Client: How does a nanobody grip a surface that mixes charged side chains, exposed leucines and a loop with hardly any side chains at all? That is the problem posed by this C_GCAxxG_C_C family protein from Butyricicoccus.

Target: MLKERATEYYNNGYNCAETIIRAANDEYRLGLTEEAMKLCGGFGGGMGCGKACGALCGGISAISAKLIDTKAHETPELRADCTRLVAAFNRILGDTECKNLKAKYYSGSGCLETVLLGCEALESVME

Starting nanobody: EVQLVESGGGLVQAGGSLRLSCVASGITLEDNQTAWYRQPPGNERDWVATIVKRFIVYADSVKGRFTVSRDNAKNTLYLQMNSLEPEDTATYYCWDFFNQIWGQGTLVTVSS

Predicted starting complex, target first:
């Protein structure tokens, strides 16, 4: 299950973006390599500045990996599914910015609550 | 001065039940991520379950048989273990994410 996989990754030291892409890779069998998943590491901490949530960006990366065959602009469902994920984040978490989500959900658990809510949002898009 | 103290382990026959407790001092469990892990004899520690705010998440091997709960007034985490199997034999630890602290563990032995 996505949340169970994410819990283990997060507690093994991965940031929120890394956690989501790795959990999604396992759950949805995306076929990503270690090199590919490292690209998500920079999204943590709202891209280092409290902006877009790393869990959201990890989810966007999972959608890209699932849908894109060769080129993003030749993938007609891509923008719609990414838009749906952002909408799901807003409905479920109430925001998409790391700074605001930390104010709501950050605790002694770090960002795990945000990650688990992000898993619910991603599940709603991935099926 | 953060401490986690597990209790409730013992010998139980397969199919039986046990309830483990983890009493915390120096931290407030309600505001923290706390987890149960177990270490089978001769093996590495395995994740069992995590509680964080309203989420309780279980490893596949225990889902449906084990239940985590927390008593905030007693600052105590519980693990109710039902339908125990010999494969559940392990030392059970509670773990605090924020301080990266383990309890000393409580041994559960499940006999055939």
């Amino acid at each position: 299950m996505l949340k169970e996989r994410a819990t283990e990754y997060y507690n093994n030291g991965y940031n929120c973006a890394e956690t989501i892409i790795r959990a999604a890779n396992d759950e949805y069998r995306l076929g990503l390599t270690e090199e590919a998943m490292k690209l998500c590491g920079g999204f943590g901490g709202g891209m280092g500045c409290g902006k877009a949530c790393g869990a959201l960006c990890g989810g966007i990366s999972a959608i890209s990996a699932k849908l894109i065959d060769t080129k993003a602009h030749e993938t007609p469902e891509l923008r719609a599914d990414c838009t749906r994920l952002v909408a799901a984040f807003n409905r479920i978490l109430g925001d998409t910015e790391c700074k605001n989500l930390k104010a709501k959900y950050y605790s002694g658990s770090g960002c795990l609550e945000t990650v688990l809510l992000g898993c619910e949002a991603l599940e709603s898009v991935m099926e | 001065e953060v401490q986690l103290v597990e209790s409730g382990g013992g010998l139980v026959q397969a199919g039986g039940s046990l309830r483990l407790s983890c009493v915390a001092s120096g931290i407030t469990l309600e505001d923290n991520q706390t987890a149960w892990y177990r270490q089978p004899p001769g093996n590495e520690r395995d994740w069992v379950a995590t509680i964080v705010k309203r989420f309780i998440v279980y490893a596949d091997s225990v889902k449906g048989r084990f239940t985590v709960s927390r008593d905030n007034a007693k600052n105590t985490l519980y693990l109710q273990m039902n339908s125990l199997e010999p494969e559940d034999t392990a030392t059970y630890y509670c773990w605090d994410f924020f301080n990266q602290i383990w309890g000393q563990g409580t041994l559960v032995t499940v006999s055939s």

Consultant: Charges need partners, leucines need cover, and a bare loop offers mostly backbone. Every structure and binding outcome here comes from computation, not measurement. Numbering runs sequentially along each chain, without an antibody scheme. The target's helices present K3, E4, T7, E8, Y10, N11, L112, E113, L116, L117 and E120, and its loop runs from Y106 to G110.

Client: In the binder's CDR2, Y58 only grazes target E4. Would Y to I at position 58 help or hurt?

Consultant: It is predicted to help, and becomes the best design so far. I58 also just grazes E4, and binder D60 now sits near that like charge, so the contacts don't explain the gain.

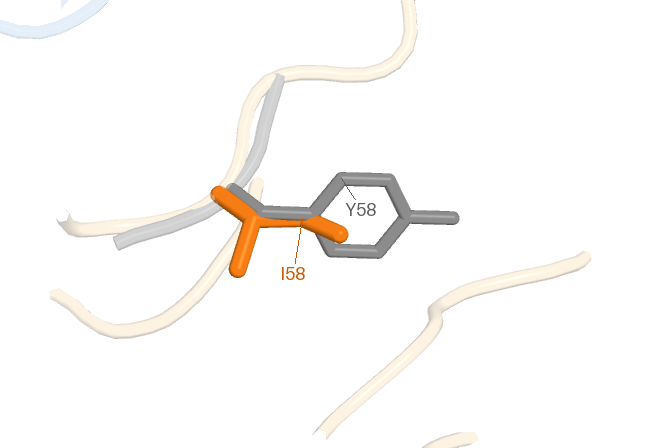
Y to I at position 58, with the old side chain gray and the new one orange; target residues, blue in these close-ups, are too distant to appear. Each close-up shows one of several predicted models, with close polar atoms joined by dashes; some don't hold up in repeat predictions, and the text doesn't count them.

Client: Next come V to L at position 57, where valine rests on target E4, and I back to Y at position 58, beside E4. Stronger or weaker?

Consultant: Stronger, by prediction, and it is carried forward. L57 reaches target K3 and L116 as well as E4, and binder D60 no longer approaches E4. Only L57 now differs from the start, so its longer hydrophobic reach probably supplies the gain.

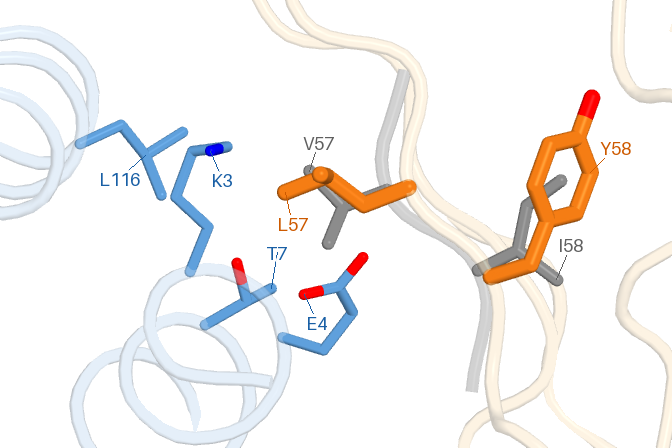
V to L at position 57 and I to Y at position 58, with target K3, E4, T7 and L116.

Client: F97 in CDR3 lies against target Y10, N11 and S109. Does F to Q at position 97 reduce affinity?

Consultant: Yes, predicted affinity falls. Q97 keeps only N11, and binder N32, Q33 and W47 each lose a contact, although binder R54 gains a salt bridge to target E113. In this setting, glutamine seems unable to replace the ring's broad coverage.

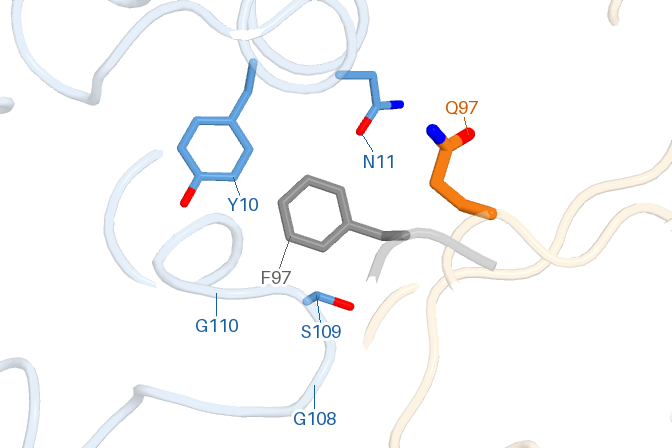
F to Q at position 97, with target Y10, N11 and S109.

Client: W95, also in CDR3, sits against target N11. Which binds more tightly, the variant with W to N at position 95 or the best design so far?

Consultant: The best design so far, by a wide computed margin. The variant has no reliable pose. The large ring may both cover N11 and support the binder's own surface.

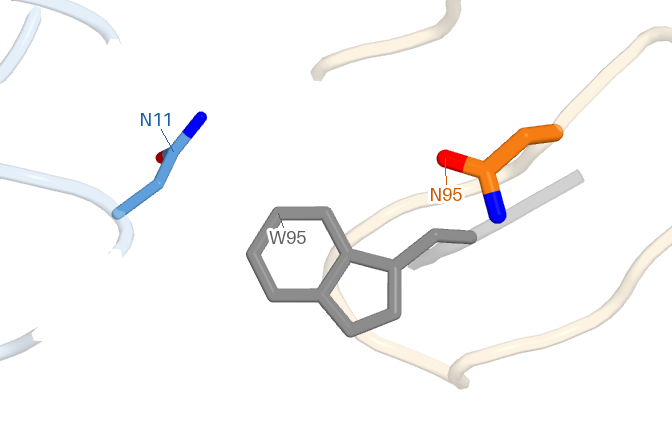
W to N at position 95, with target N11.

Client: Take Q to H at position 33, K to H at position 53 and F to H at position 97. Q33 in CDR1 hydrogen-bonds to target N11 and touches S109 and L112, K53 meets E113, and F97 covers Y10, N11 and S109. Is this variant stickier?

Consultant: No, it is modelled as far less sticky, with no dependable placement. Three contact sites change together, so no single histidine can be blamed.

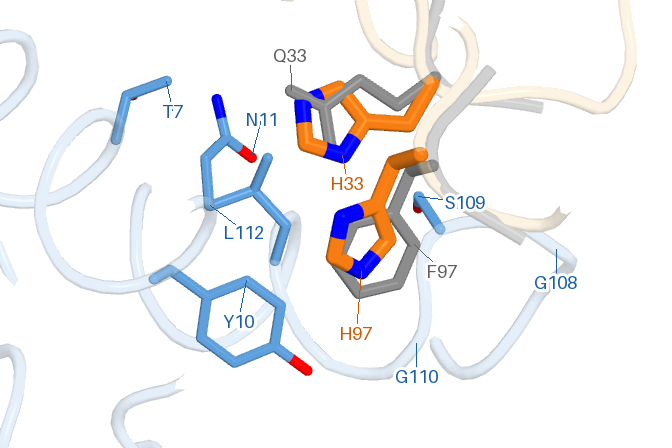
Q to H at position 33 and F to H at position 97, with target Y10, N11, S109 and L112.

Client: In CDR2, R54 forms a salt bridge with target E120, while F55 contacts K3, L116, L117 and E120. Are R to Q at position 54 and F to W at position 55 an improvement?

Consultant: No, a predicted regression. W55 keeps the same partners, but neutral Q54 merely brushes target E113. The lost charge pair is a plausible cause, though the bulkier ring could contribute.

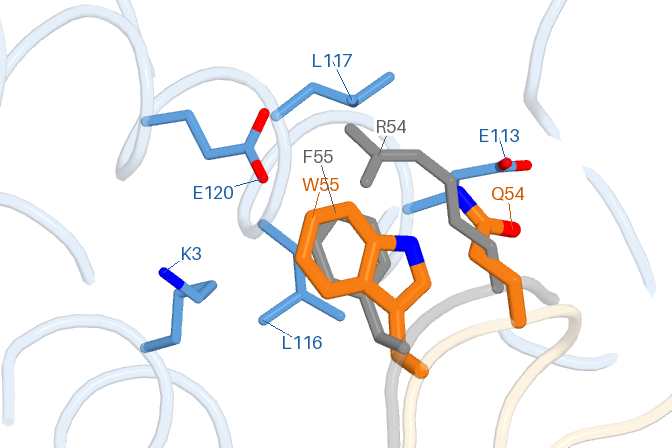
R to Q at position 54 and F to W at position 55, with target E113, L116, L117 and E120.

Client: What of D to L at position 31, F to V at position 55 and L to S at position 57? D31 makes a backbone hydrogen bond with target G108, and F55 and L57 share target K3 and L116. Help or hurt?

Consultant: They are expected to hurt badly, and no convincing pose emerges. Shrinking two hydrophobic side chains probably uncovers the target's leucines, though the mutation at 31 may matter too.

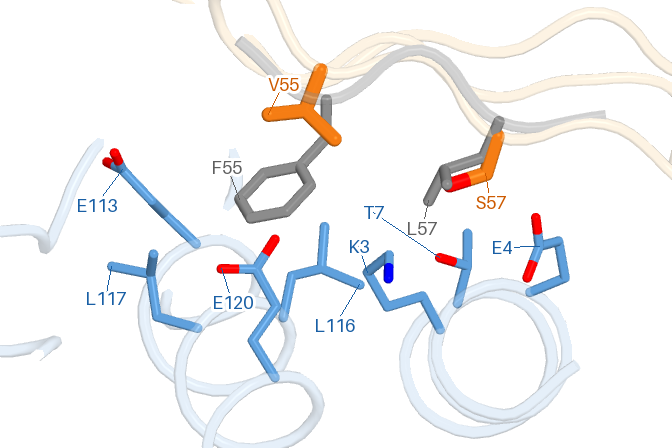
F to V at position 55 and L to S at position 57, laid onto the earlier design's pose near target K3, L116 and L117.

Client: In CDR1, L29 has no lasting target contact and N32 touches target G108. With L to V at position 29 and N to Y at position 32, is binding stronger or weaker?

Consultant: Stronger in the prediction, so both mutations stay. V29 makes no lasting contact either, and Y32 still meets G108. A flat ring may suit exposed glycine backbone, but the two effects aren't separated.

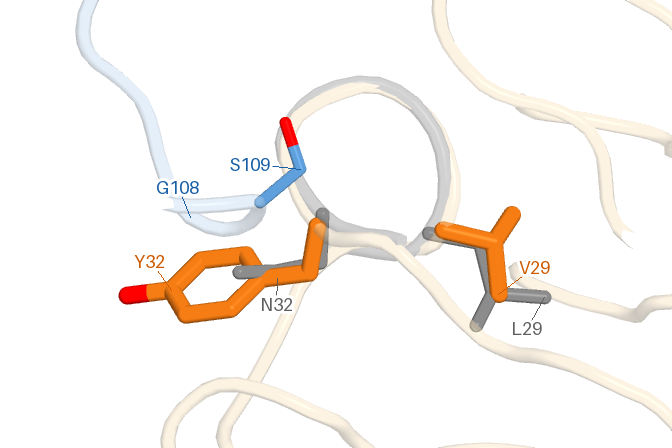
L to V at position 29 and N to Y at position 32, with target G108 and S109.

Client: Q33 meets target N11 and S109, V52 meets L112 and E113, and F55 covers the patch around L116. Do Q to Y at position 33, V to K at position 52 and F to V at position 55 reduce affinity?

Consultant: Yes, computed affinity drops sharply, leaving no trustworthy pose. Crowding at 33, a charge beside target L112 and lost coverage at 55 are all possible causes.

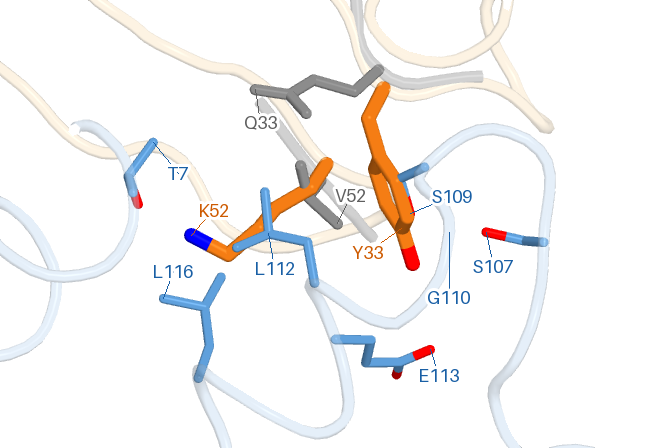
Q to Y at position 33 and V to K at position 52, laid onto the earlier design's pose near target S109, L112 and E113.

Client: Now pair I to L at position 56, which has no steady target contact, with F to Q at position 97, whose ring covers target Y10, N11 and S109. Which design binds more tightly?

Consultant: The best design so far is predicted to be much tighter. L56 stays off the target, Q97 hardly reaches N11, and binder Q33 and W47 lose target S109 and T7, respectively. Losing the ring probably explains part of it.

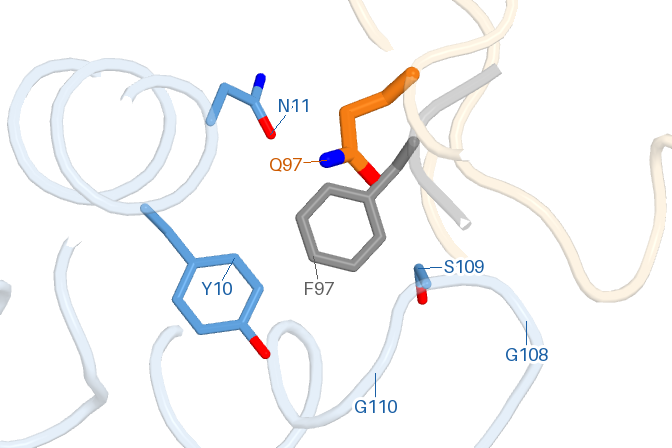
F to Q at position 97, with target Y10, N11 and the loop around S109.

Client: K53 lies against target E113, and Y58 skims E4. Do K to R at position 53 and Y to D at position 58 make the binder stickier?

Consultant: No, it is modelled as about equally sticky, and neither is kept. R53 gains a salt bridge with E113, while D58 puts negative charge near E4. These may cancel, or both may matter little.

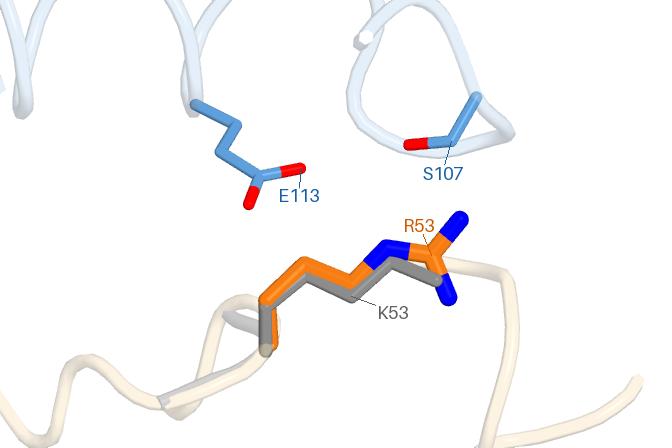
K to R at position 53, with target S107 and E113.

Client: Is F to Q at position 97 alone an improvement, now that the binder has V29 and Y32? The ring still touches target Y10, N11 and S109.

Consultant: No, again a predicted regression. Q97 retains just N11, and binder Q33 and W47 lose contacts, which new hydrogen bonds from binder D31 to the target loop apparently cannot offset. The milder drop suggests that L56 added to the earlier loss.

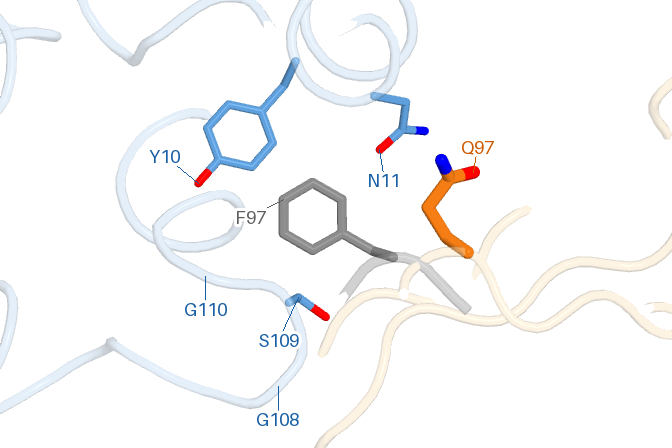
F to Q at position 97, with target Y10, N11, G108 and S109.

Client: T34 in CDR1 has no steady contact with the target. Would T to L at position 34 help or hurt?

Consultant: Hurt, the prediction says. L34 also stays off the target, while binder Q33 picks up target L112 and binder F98 picks up Y106. Those added contacts don't account for the decline.

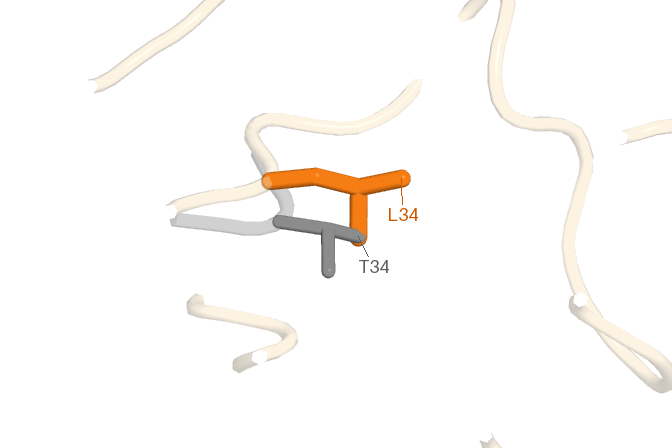
T to L at position 34, with no target residue near enough to draw.

Client: Y32 rests on target G108, and L57 on K3, E4 and L116. With Y to N at position 32 and L to V at position 57, is the variant stronger or weaker?

Consultant: Much weaker, as computed. N32 scarcely meets G108, and V57 loses L116. Both reversions shorten the binder's reach, consistent with the larger residues being useful.

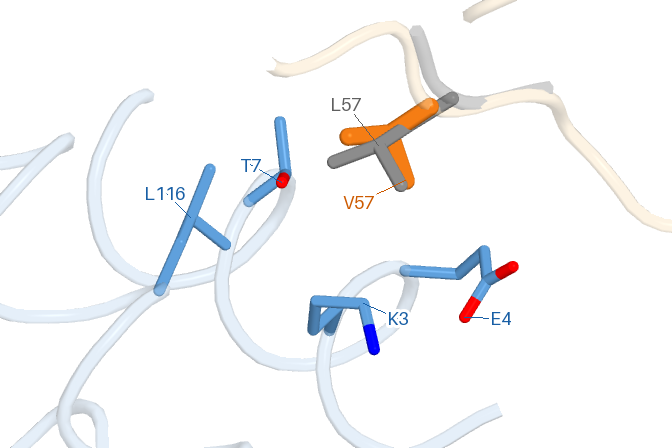
L to V at position 57, with target K3, E4, T7 and L116.

Client: Q33 hydrogen-bonds to target N11 and touches S109, and V52 sits on L112 and E113. Do Q to L at position 33 and V to H at position 52 reduce affinity?

Consultant: Yes, the expected loss is large. H52 keeps both partners, but L33 holds no steady contact and binder F97 loses N11. Leucine may fit this polar spot poorly, though histidine could share the blame.

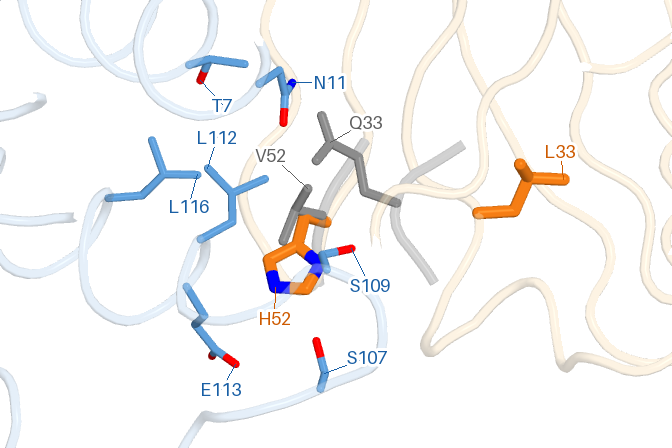
Q to L at position 33 and V to H at position 52, with target N11, S109, L112 and E113.

Client: Consider Q to D at position 33, R to G at position 54 and F to A at position 97. Q33 and F97 both meet target N11 and S109, and R54 pairs with E120. Which design binds more tightly?

Consultant: The best design so far, by a large predicted margin. The variant finds no credible pose, perhaps because it removes a ring and a salt bridge while adding negative charge against an acidic target.

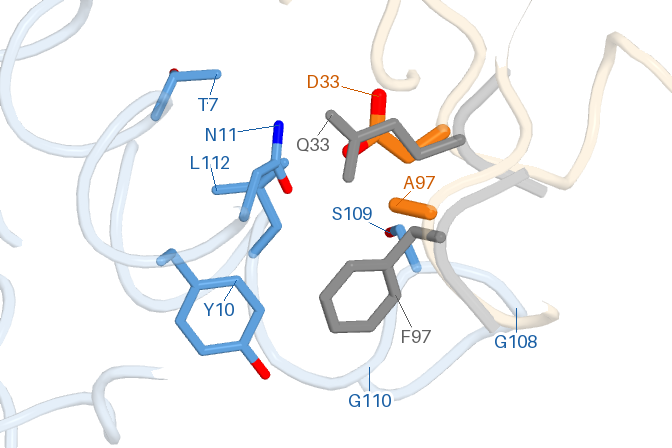
Q to D at position 33 and F to A at position 97, with target Y10, N11 and S109.

Client: V52 contacts target L112 and E113. Does V to A at position 52 make the binder stickier?

Consultant: No, less sticky in the model. A52 only skims the target. Binder K53 and R54 gain hydrogen bonds to E113 involving backbone, but the salt bridge to target E120 goes. Valine probably fills the space over L112 and keeps CDR2 positioned.

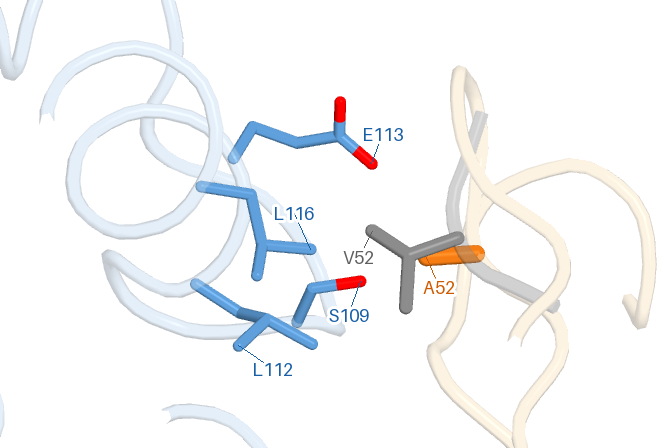
V to A at position 52, with target S109, L112, E113 and L116.

Client: Are Y to Q at position 32 and L to D at position 57 an improvement? Y32 touches target G108, and L57 touches K3, E4 and L116.

Consultant: No, a severe predicted regression, without a reliable pose. Aspartate would put negative charge beside E4 and hydrophobic L116, a likely mismatch, although losing Y32 may also count.

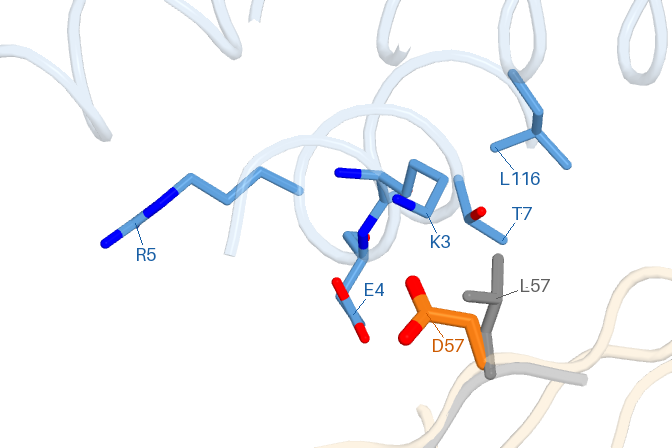
L to D at position 57, laid onto the earlier design's pose near target K3, E4 and L116.

Client: Take Q to A at position 33, T to L at position 34 and F to Q at position 97. Q33 meets target N11 and S109, T34 has no steady partner, and F97 covers Y10, N11 and S109. Help or hurt?

Consultant: They are predicted to help, and all three are kept. A33 makes a backbone hydrogen bond with target G108, replacing the one from binder D31. Q97 hydrogen-bonds to the backbone of target S109, and binder F98 spreads onto Y106, S109 and G110. L34 stays off the target. L34 and Q97 each fared worse alone, so the mutations seem to cooperate. Perhaps alanine lets the loop settle closer, but it never appears by itself.

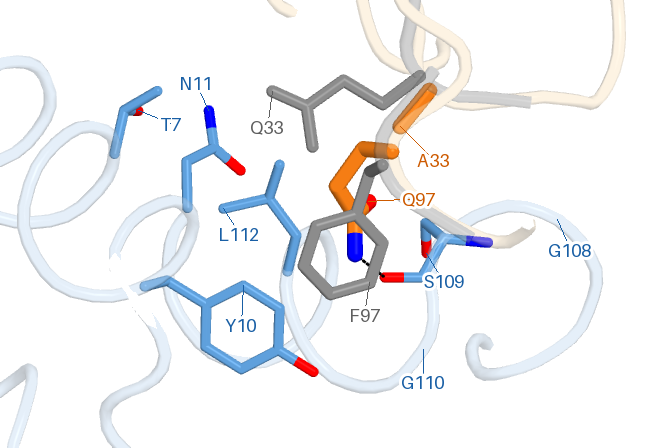
Q to A at position 33 and F to Q at position 97, with target G108, S109 and G110.

Client: Which design is best overall?

Consultant: That one, which has a confident modelled interface and is predicted to bind far better than the start. It carries V29, Y32, A33, L34, L57 and Q97.

Final nanobody: EVQLVESGGGLVQAGGSLRLSCVASGITVEDYALAWYRQPPGNERDWVATIVKRFILYADSVKGRFTVSRDNAKNTLYLQMNSLEPEDTATYYCWDQFNQIWGQGTLVTVSS

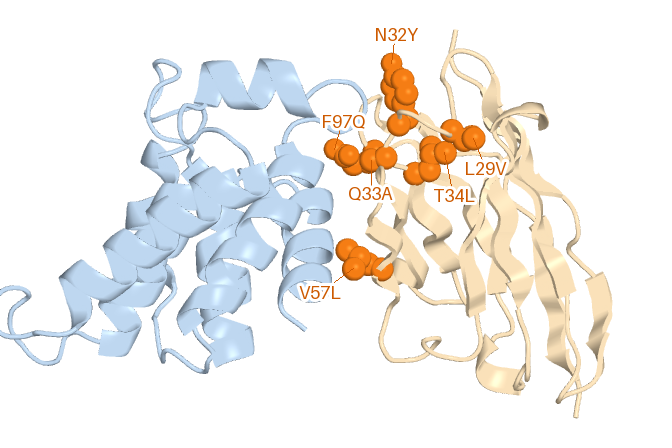
The whole final complex, with the target pale blue, the binder pale orange and side chains that differ from the start as orange spheres.

Client: So what does this target want from a binder?

Consultant: The predictions favor hydrophobic cover on the helices: binder V52 on target L112, F55 over L116 and L117, and L57 reaching from K3 and E4 to L116. They favor keeping W95 against target N11. Positive side chains flank this core, with binder K53 at E113, R54 at E120 and framework K63 at E4. K63, like W47 and T50 on target T7, is never varied, so its importance is untested.

At the target's loop, the predictions favor rings and backbone hydrogen bonds, from binder Y32, A33, Q97 and F98. Q97 is favored only alongside A33 and L34, and otherwise phenylalanine does better. They disfavor shrinking 52 or 95 and, less certainly because those mutations come in groups, shrinking 55 or 57, removing the charge at 54, adding bulk at 33 or placing an acid at 57.